# A nanobody against a plant protein kinase domain

The binder covers a largely helical surface of a protein kinase domain-containing protein from Pentapetalae. Acidic and aromatic side chains lie close together there, offering partners for both charge pairing and hydrophobic packing. Every structure and outcome below is computed, with nothing measured at the bench.

Target sequence: MDSVYSTDVVGTLGYMAPEYAESGKVSTKSDVYSFGVVLLQLITGMRTTDKRIGNKSLVGWARPLLKERNYPDLIDERMMDTYDCHQLFWMIRLAEKCLTRDPQKRLSMDTTSQVLTTSISPVLKFQKY

Starting nanobody: QVQLVESGGGSVQPGGSLRLSCVVSGYTFSELGPGWFRQVPGKGLEWVSGINARKTRTYYADSVKGRFTISQDNAKNTVYLQMNSLKPEDTAMYYCAAIVISRYERRMYEYWGKGTQVTVSS

Backbone model:
């Protein structure tokens, strides 16, 4: 399989928030969604040529796993060496909150940045979200 | 049931040292990803240090790199945080935490201790 393709991106559609795709509404919440896709790519190590994705978007493939809290099946084995376990768990939870379909329920850009820079407030802040 | 119990906190002067301990029970210790967090009242939790799941690397926040060392003793089911060259800004409640990655249960779990206070003041 040729690795020349930009396999980590399923075109602009793969990063596009649902509300933008549906109605063209653009906001900082749309950027939060796109960031969530980037996090998901880092966690999963997936490219468009990965046979587990098939014809689905990365997000479409991942949503059932996120809904079931089956986080181990999301994780690329290489991430087990790259990140502290808590940071990895935290990245998955952050990606999930960034990928919320309803932009009103989706995490704000400010909160997303704060969670990234403070290395997870696991009990209080995640429970409040 | 997994339990994490911290100890070793206390009061020291700037430049001093403390060693925190966290004893883990209720799970296979060698399969846990342990870490340390801290919290100043009125602020969010700050990640301090951790060990990866494969136990091959240790990680540190920039604010403690070079001063703090995380380690573990599998025979004692204990993770340590050696804190040297302590500064007043290191004053916080310190929490031990652990992540379990269970491919068998298809779940990740997060466990926390109750914390141990570290106070650095002249």
């Amino acid at each position: 399989m040729d690795s020349v393709y930009s396999t980590d991106v399923v075109g602009t559609l793969g990063y596009m928030a649902p509300e933008y795709a549906e109605s063209g509404k653009v906001s900082t919440k749309s950027d939060v969604y796109s960031f969530g896709v980037v996090l998901l790519q880092l966690i999963t190590g997936m490219r468009t040529t990965d046979k587990r994705i098939g014809n689905k978007s990365l997000v479409g493939w991942a949503r059932p796993l996120l809904k079931e809290r089956n986080y181990p099946d999301l994780i690329d084995e290489r991430m087990m060496d790259t990140y502290d376990c808590h940071q990895l768990f935290w990245m998955i939870r952050l990606a999930e909150k960034c990928l919320t379909r309803d932009p009103q329920k989706r995490l704000s850009m400010d909160t997303t940045s704060q969670v990234l820079t403070t290395s997870i407030s696991p009990v209080l802040k995640f429970q409040k979200y | 049931q997994v339990q994490l119990v911290e100890s070793g906190g206390g009061s020291v002067q700037p430049g001093g040292s403390l060693r925190l301990s966290c004893v883990v029970s209720g799970y296979t210790f060698s399969e846990l990803g342990p870490g340390w967090f801290r919290q100043v009242p009125g602020k969010g939790l700050e990640w301090v240090s951790g060990i990866n799941a494969r136990k091959t690397r240790t990680y540190y926040a920039d604010s403690v790199k070079g001063r703090f060392t995380i380690s573990q003793d599998n025979a004692k089911n204990t993770v340590y945080l050696q804190m040297n060259s302590l500064k007043p800004e290191d004053t916080a409640m310190y929490y031990c935490a652990a992540i379990v990655i269970s491919r068998y249960e298809r779940r990740m779990y997060e466990y926390w201790g109750k914390g141990t206070q570290v106070t650095v003041s002249s």

Numbering runs sequentially along each chain and follows no antibody scheme. All mutations are in the binder, and each trial is made on and compared with the running best, initially the starting design.

## Trial 1: alanine 53 to arginine, isoleucine 99 to valine, glutamate 110 to glutamine

Q: Are these mutations likely to strengthen binding?

A: No, they are probably neutral. In CDR2, Arg53 packs against the target's Cys85, which alanine only grazed. In CDR3, the smaller Val99 loses the target's Phe89, and Gln110 lacks glutamate's hydrogen bond to its His86, which now bonds to the backbone of the binder's Gly33. Gains and losses may cancel, and the starting design stays.

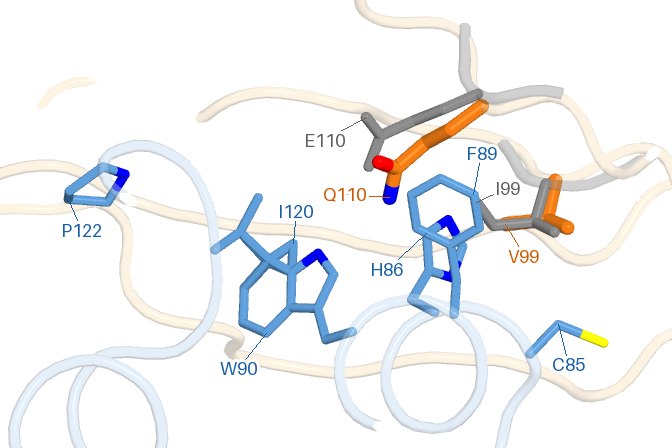
Glutamate 110 to glutamine and isoleucine 99 to valine near target Cys85, His86 and Phe89, with old side chains gray, new ones orange and target residues blue. Here and below, any dashes link polar atoms that lie close in one sampled model; the text follows the consensus of the predictions, so the two can differ.

## Trial 2: arginine 106 to lysine

Q: Is the binder with this mutation predicted to be weaker or stronger?

A: Stronger. This CDR3 position still packs against the target's Asn70, and lysine adds a salt bridge to its Asp73. Both side chains are positive, so lysine's shape probably places the charge better. The binder's Arg54 also picks up the target's Met80. This becomes the running best.

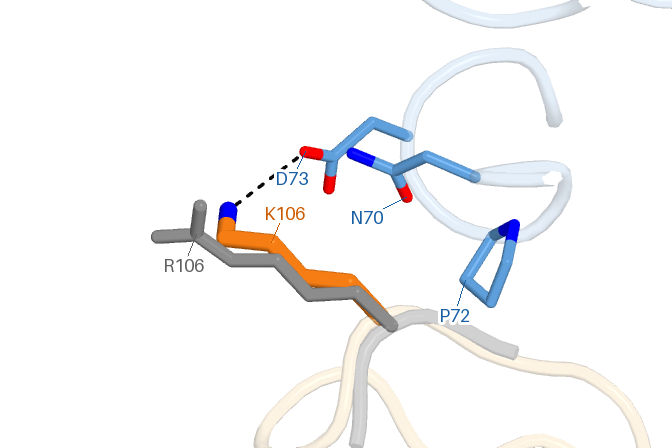
Arginine 106 to lysine, with target Asn70, Pro72 and Asp73.

## Trial 3: arginine 107 to valine

Q: Would you class this variant as predicted to enhance affinity, reduce it or be neutral?

A: Affinity-reducing, in the model. Arg107 in CDR3 hydrogen-bonds to the backbone of the target's Glu68. Valine, short and without a side-chain donor, merely brushes the target's Pro72, and the binder's Arg54 loses its Met80 contact. The missing bond is a plausible cause, and arginine stays.

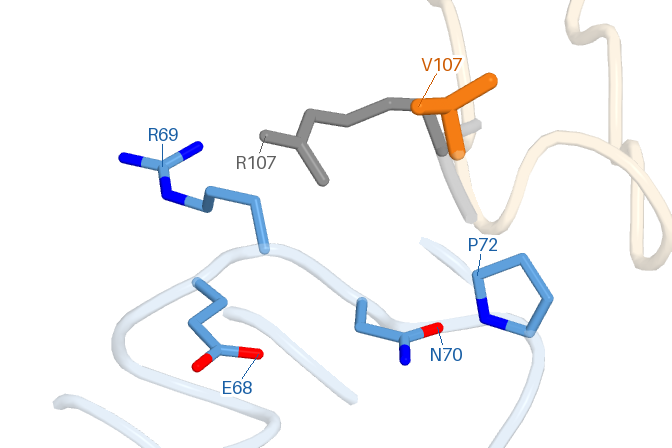
Arginine 107 to valine, with target Glu68, Arg69 and Pro72.

## Trial 4: glycine 33 to asparagine, alanine 53 to serine, arginine 107 to valine

Q: Is this combination likely to strengthen binding?

A: No, it probably weakens it greatly. Gly33 in CDR1 and Ala53 had only glancing contacts around the target's Cys85. The variant has no reliable pose, so new contacts cannot be read. Val107 was already unfavorable alone, but the larger drop cannot be assigned to one mutation. None is kept.

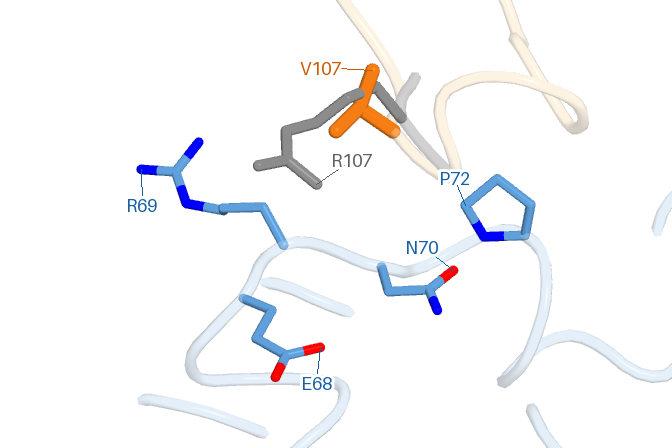
Arginine 107 to valine, with target Glu68, Arg69, Asn70 and Pro72.

## Trial 5: arginine 54 to lysine, isoleucine 99 to valine, glutamate 110 to tyrosine

Q: Should we expect weaker or stronger binding?

A: Neither. Lys54 in CDR2 keeps the salt bridge to the target's Asp81 but loses the one to Glu77, and Val99 again gives up the target's Phe89. Glu110 packs only against that phenylalanine in the running best, whereas Tyr110 also packs on and hydrogen-bonds to the target's His86. These changes may offset each other, and the running best stands.

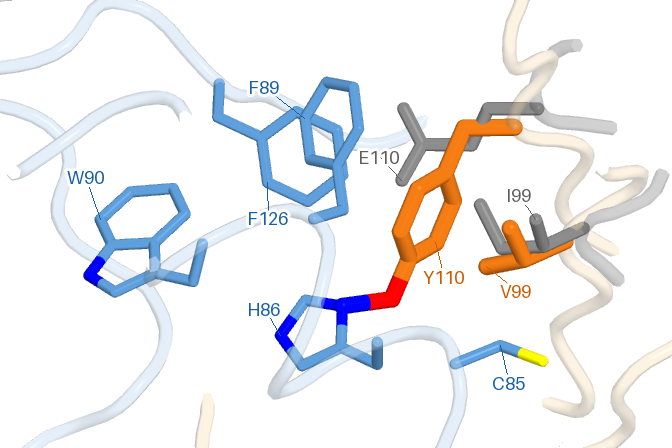
Glutamate 110 to tyrosine and isoleucine 99 to valine, with target Cys85, His86 and Phe89.

## Trial 6: glycine 50 to tyrosine, tyrosine 59 to phenylalanine, serine 102 to glycine

Q: Is the predicted effect affinity-enhancing, affinity-reducing or neutral?

A: Strongly affinity-reducing, and no dependable pose emerges. In CDR2, tyrosine adds bulk where Gly50 skimmed the target's Asp84, while phenylalanine removes the hydroxyl from Tyr59, which hydrogen-bonded to the target's backbone at Asp81 and Thr82. Gly102 may loosen CDR3 near the target's Pro72. Any could contribute, and all are dropped.

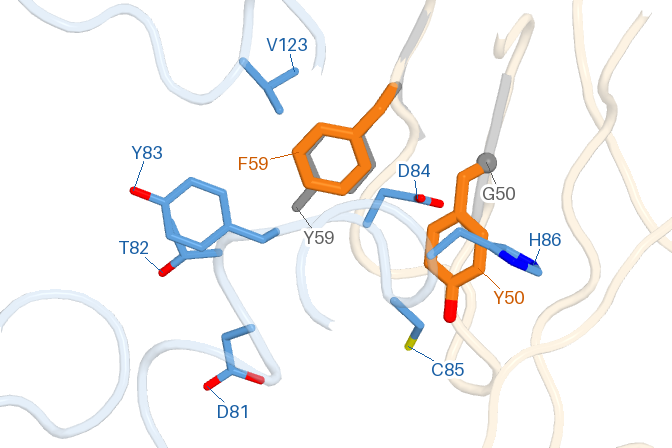
Tyrosine 59 to phenylalanine and glycine 50 to tyrosine, laid onto the earlier pose, with target Asp81, Thr82 and Asp84.

## Trial 7: lysine 106 to valine

Q: Is this mutation likely to strengthen binding?

A: No, it probably weakens it sharply. Valine has neither the charge nor the reach with which lysine engaged the target's Asp73 and Asn70, and the model finds no convincing pose. Arginine was tolerated without the salt bridge, so a long, positive side chain seems to matter in itself. Lysine stays.

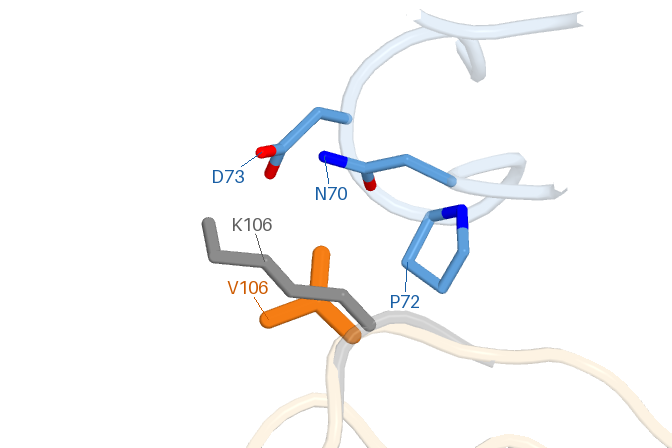
Lysine 106 to valine, with target Asn70, Pro72 and Asp73.

## Trial 8: arginine 107 to threonine

Q: Is this binder predicted to be weaker or stronger?

A: Weaker. The hydrogen bond to the backbone of the target's Glu68 disappears, leaving faint contact with its Arg69 and Pro72. Threonine is polar but about as short as valine, which suggests that this position needs reach. Arginine is retained.

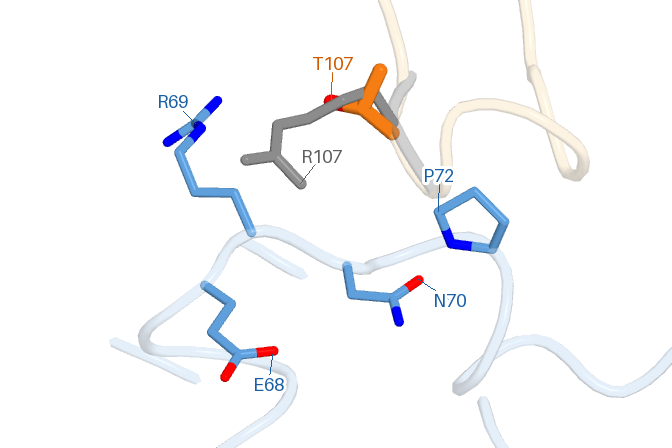
Arginine 107 to threonine, with target Glu68, Arg69 and Pro72.

## Trial 9: glycine 50 to histidine

Q: Does the model class this variant as affinity-enhancing, affinity-reducing or neutral?

A: Affinity-reducing. Histidine does gain a hydrogen bond to the target's Asp84 and packs against that residue and His86. However, the binder's Arg54 loses its salt bridge to the target's Glu77 and its packing on Met80 and Asp81. The added bulk may shift the binder, costing more than it earns. Glycine stays.

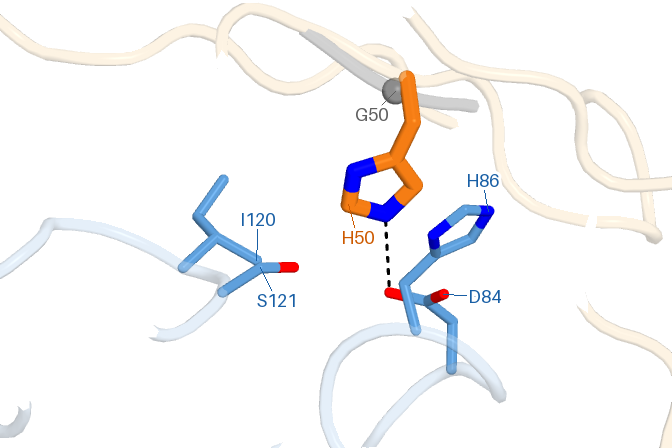
Glycine 50 to histidine, with the old binder laid onto the new pose beside target Asp84 and His86.

## Trial 10: glycine 50 to lysine, alanine 98 to histidine, methionine 108 to phenylalanine

Q: Are these mutations likely to strengthen binding?

A: No, they probably weaken it severely, and the pose is too uncertain to interpret. Gly50 and Ala98 lay lightly against the target's Asp84 and His86, respectively, while flexible Met108 in CDR3 nestled against its Tyr71, Pro72 and Phe89. Each replacement is bulkier, so crowding is plausible, though no culprit is isolated. None is carried forward.

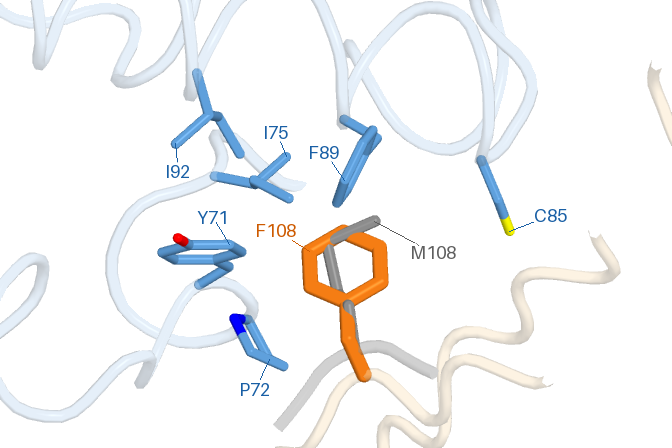
Methionine 108 to phenylalanine, with target Tyr71, Pro72 and Phe89.

## Trial 11: glycine 33 to asparagine, alanine 53 to serine, glutamate 110 to tyrosine

Q: Should we expect this binder to be weaker or stronger?

A: Much stronger, by prediction. Tyr110 hydrogen-bonds to the target's His86 and Trp90 and packs against both, as well as Phe89 and Tyr129. A ring with a hydroxyl suits such aromatic neighbors. Asn33 packs on the target's Cys85 and makes a backbone hydrogen bond to His86, while Ser53 has no lasting contact. The binder's framework residues Phe37 and Leu45 gain the target's Trp90 and Ile120, respectively, although its Arg54 releases Met80 and Asp81.

Each mutation appeared earlier in a neutral or losing combination, so the credit belongs to the set. All three enter the running best.

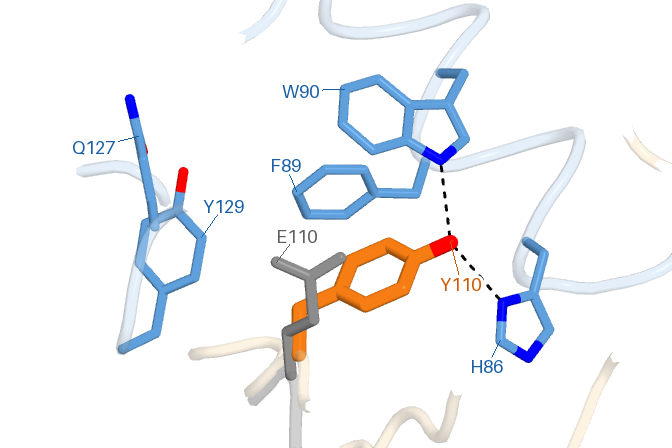
Glutamate 110 to tyrosine, with target His86, Phe89, Trp90 and Tyr129.

## Trial 12: proline 34 to threonine, arginine 107 to serine, tyrosine 110 to leucine

Q: Is this variant predicted to be affinity-enhancing, affinity-reducing or neutral?

A: Strongly affinity-reducing, with no trustworthy pose. Leucine cannot supply Tyr110's hydrogen bonds to the target's His86 and Trp90, and serine is probably too short to reach its Glu68. Replacing Pro34, at the edge of the target's His86, may also relax CDR1. These effects cannot be separated, and the running best stands.

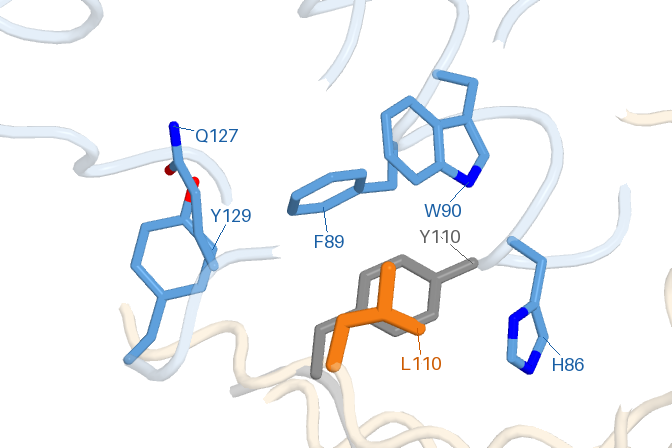
Tyrosine 110 to leucine, laid onto the earlier pose, with target His86, Phe89, Trp90 and Tyr129.

## Trial 13: tyrosine 59 to arginine, isoleucine 99 to methionine, arginine 107 to leucine

Q: Is this combination likely to strengthen binding?

A: No, it probably weakens it greatly. Arg59 hydrogen-bonds to the target's backbone at Thr82 instead of Met80 and loses the ring's packing on Thr82 and Tyr83. Leu107 forfeits the bond to the target's Glu68. Met99 reaches the target's Phe89, which Ile99 no longer contacts, but apparently cannot compensate. All are discarded.

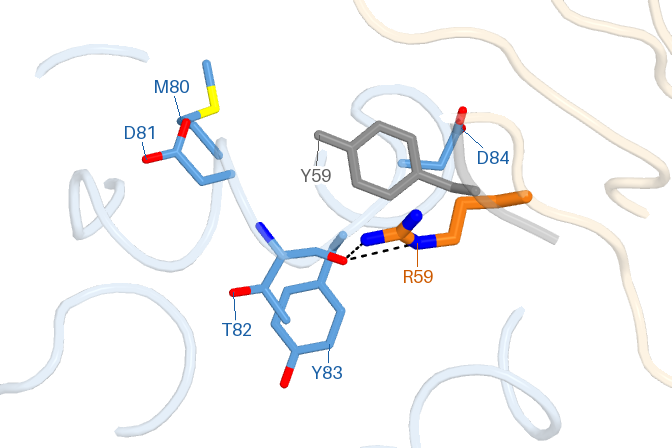
Tyrosine 59 to arginine, with target Met80, Thr82, Tyr83 and Asp84.

## Trial 14: alanine 97 to leucine, isoleucine 99 to leucine, tyrosine 111 to phenylalanine

Q: Is predicted binding weaker or stronger with these CDR3 mutations?

A: Weaker. Leu97 gains the target's Phe126 and Leu99 its Phe89, while Phe111 loses a faint touch on its Tyr129. Elsewhere, the binder's Tyr110 loses the target's Trp90, and its Tyr59 loses the bond to Met80. The new packing may displace more useful contacts. The running best is unchanged.

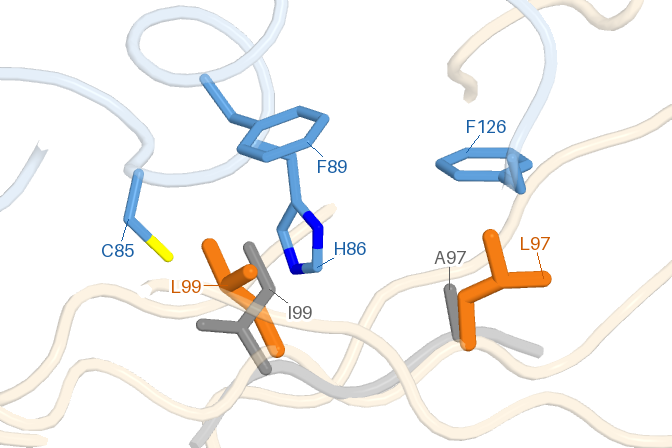
Isoleucine 99 to leucine and alanine 97 to leucine, with target Cys85, His86, Phe89 and Phe126.

## Trial 15: isoleucine 99 to threonine

Q: Would the model class this variant as affinity-enhancing, affinity-reducing or neutral?

A: Strongly affinity-reducing. Threonine keeps the target's His86 but loses its Cys85, and the binder's Leu45, Tyr59 and Met108 each shed contact. Similarly sized valine kept Cys85 in two neutral combinations, which suggests that polarity is the problem. Isoleucine stays.

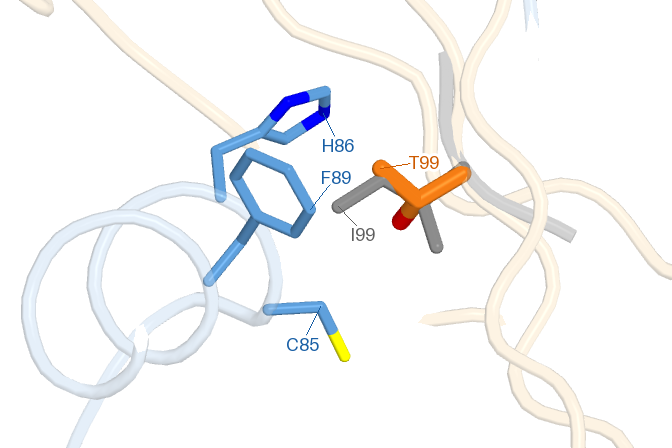
Isoleucine 99 to threonine, with target Cys85, His86 and Phe89.

## What this target wants from a binder

The best design comes from trial 11 and carries Asn33, Ser53, Lys106 and Tyr110. It is predicted to bind far better than the start, with moderate confidence in the modelled interface.

Final sequence: QVQLVESGGGSVQPGGSLRLSCVVSGYTFSELNPGWFRQVPGKGLEWVSGINSRKTRTYYADSVKGRFTISQDNAKNTVYLQMNSLKPEDTAMYYCAAIVISRYEKRMYYYWGKGTQVTVSS

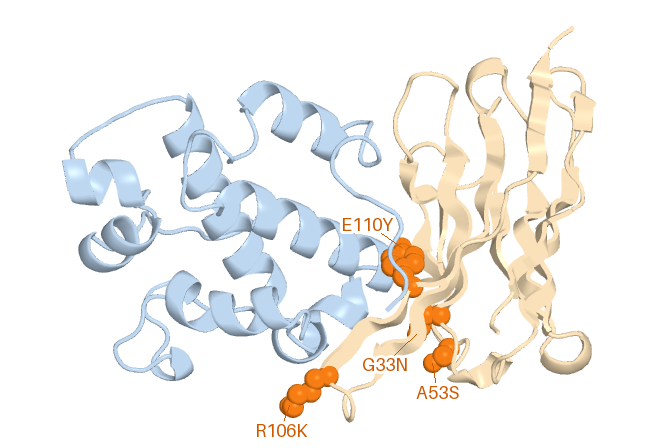
The final complex, with the target pale blue, the binder pale orange and side chains that differ from the start as orange spheres.

The predictions favor hydrophobic and aromatic cover over the target's Cys85, His86, Phe89 and Trp90, provided by the binder's Ile99, Met108 and Tyr110, alongside framework Phe37 and Trp112. Tyr110 is favored in company with Asn33 and Ser53. The binder's Trp47 and Tyr59 add packing and hydrogen bonds along the target's Met80 to Asp84 stretch.

Long, positive side chains suit the neighboring patch, with the binder's Lys106 pairing with the target's Asp73 and its Arg107 reaching the Glu68 backbone. The predictions argue against short side chains at binder positions 106 and 107, a polar one at 99, and bulk at 50, where even a new hydrogen bond comes with losses nearby.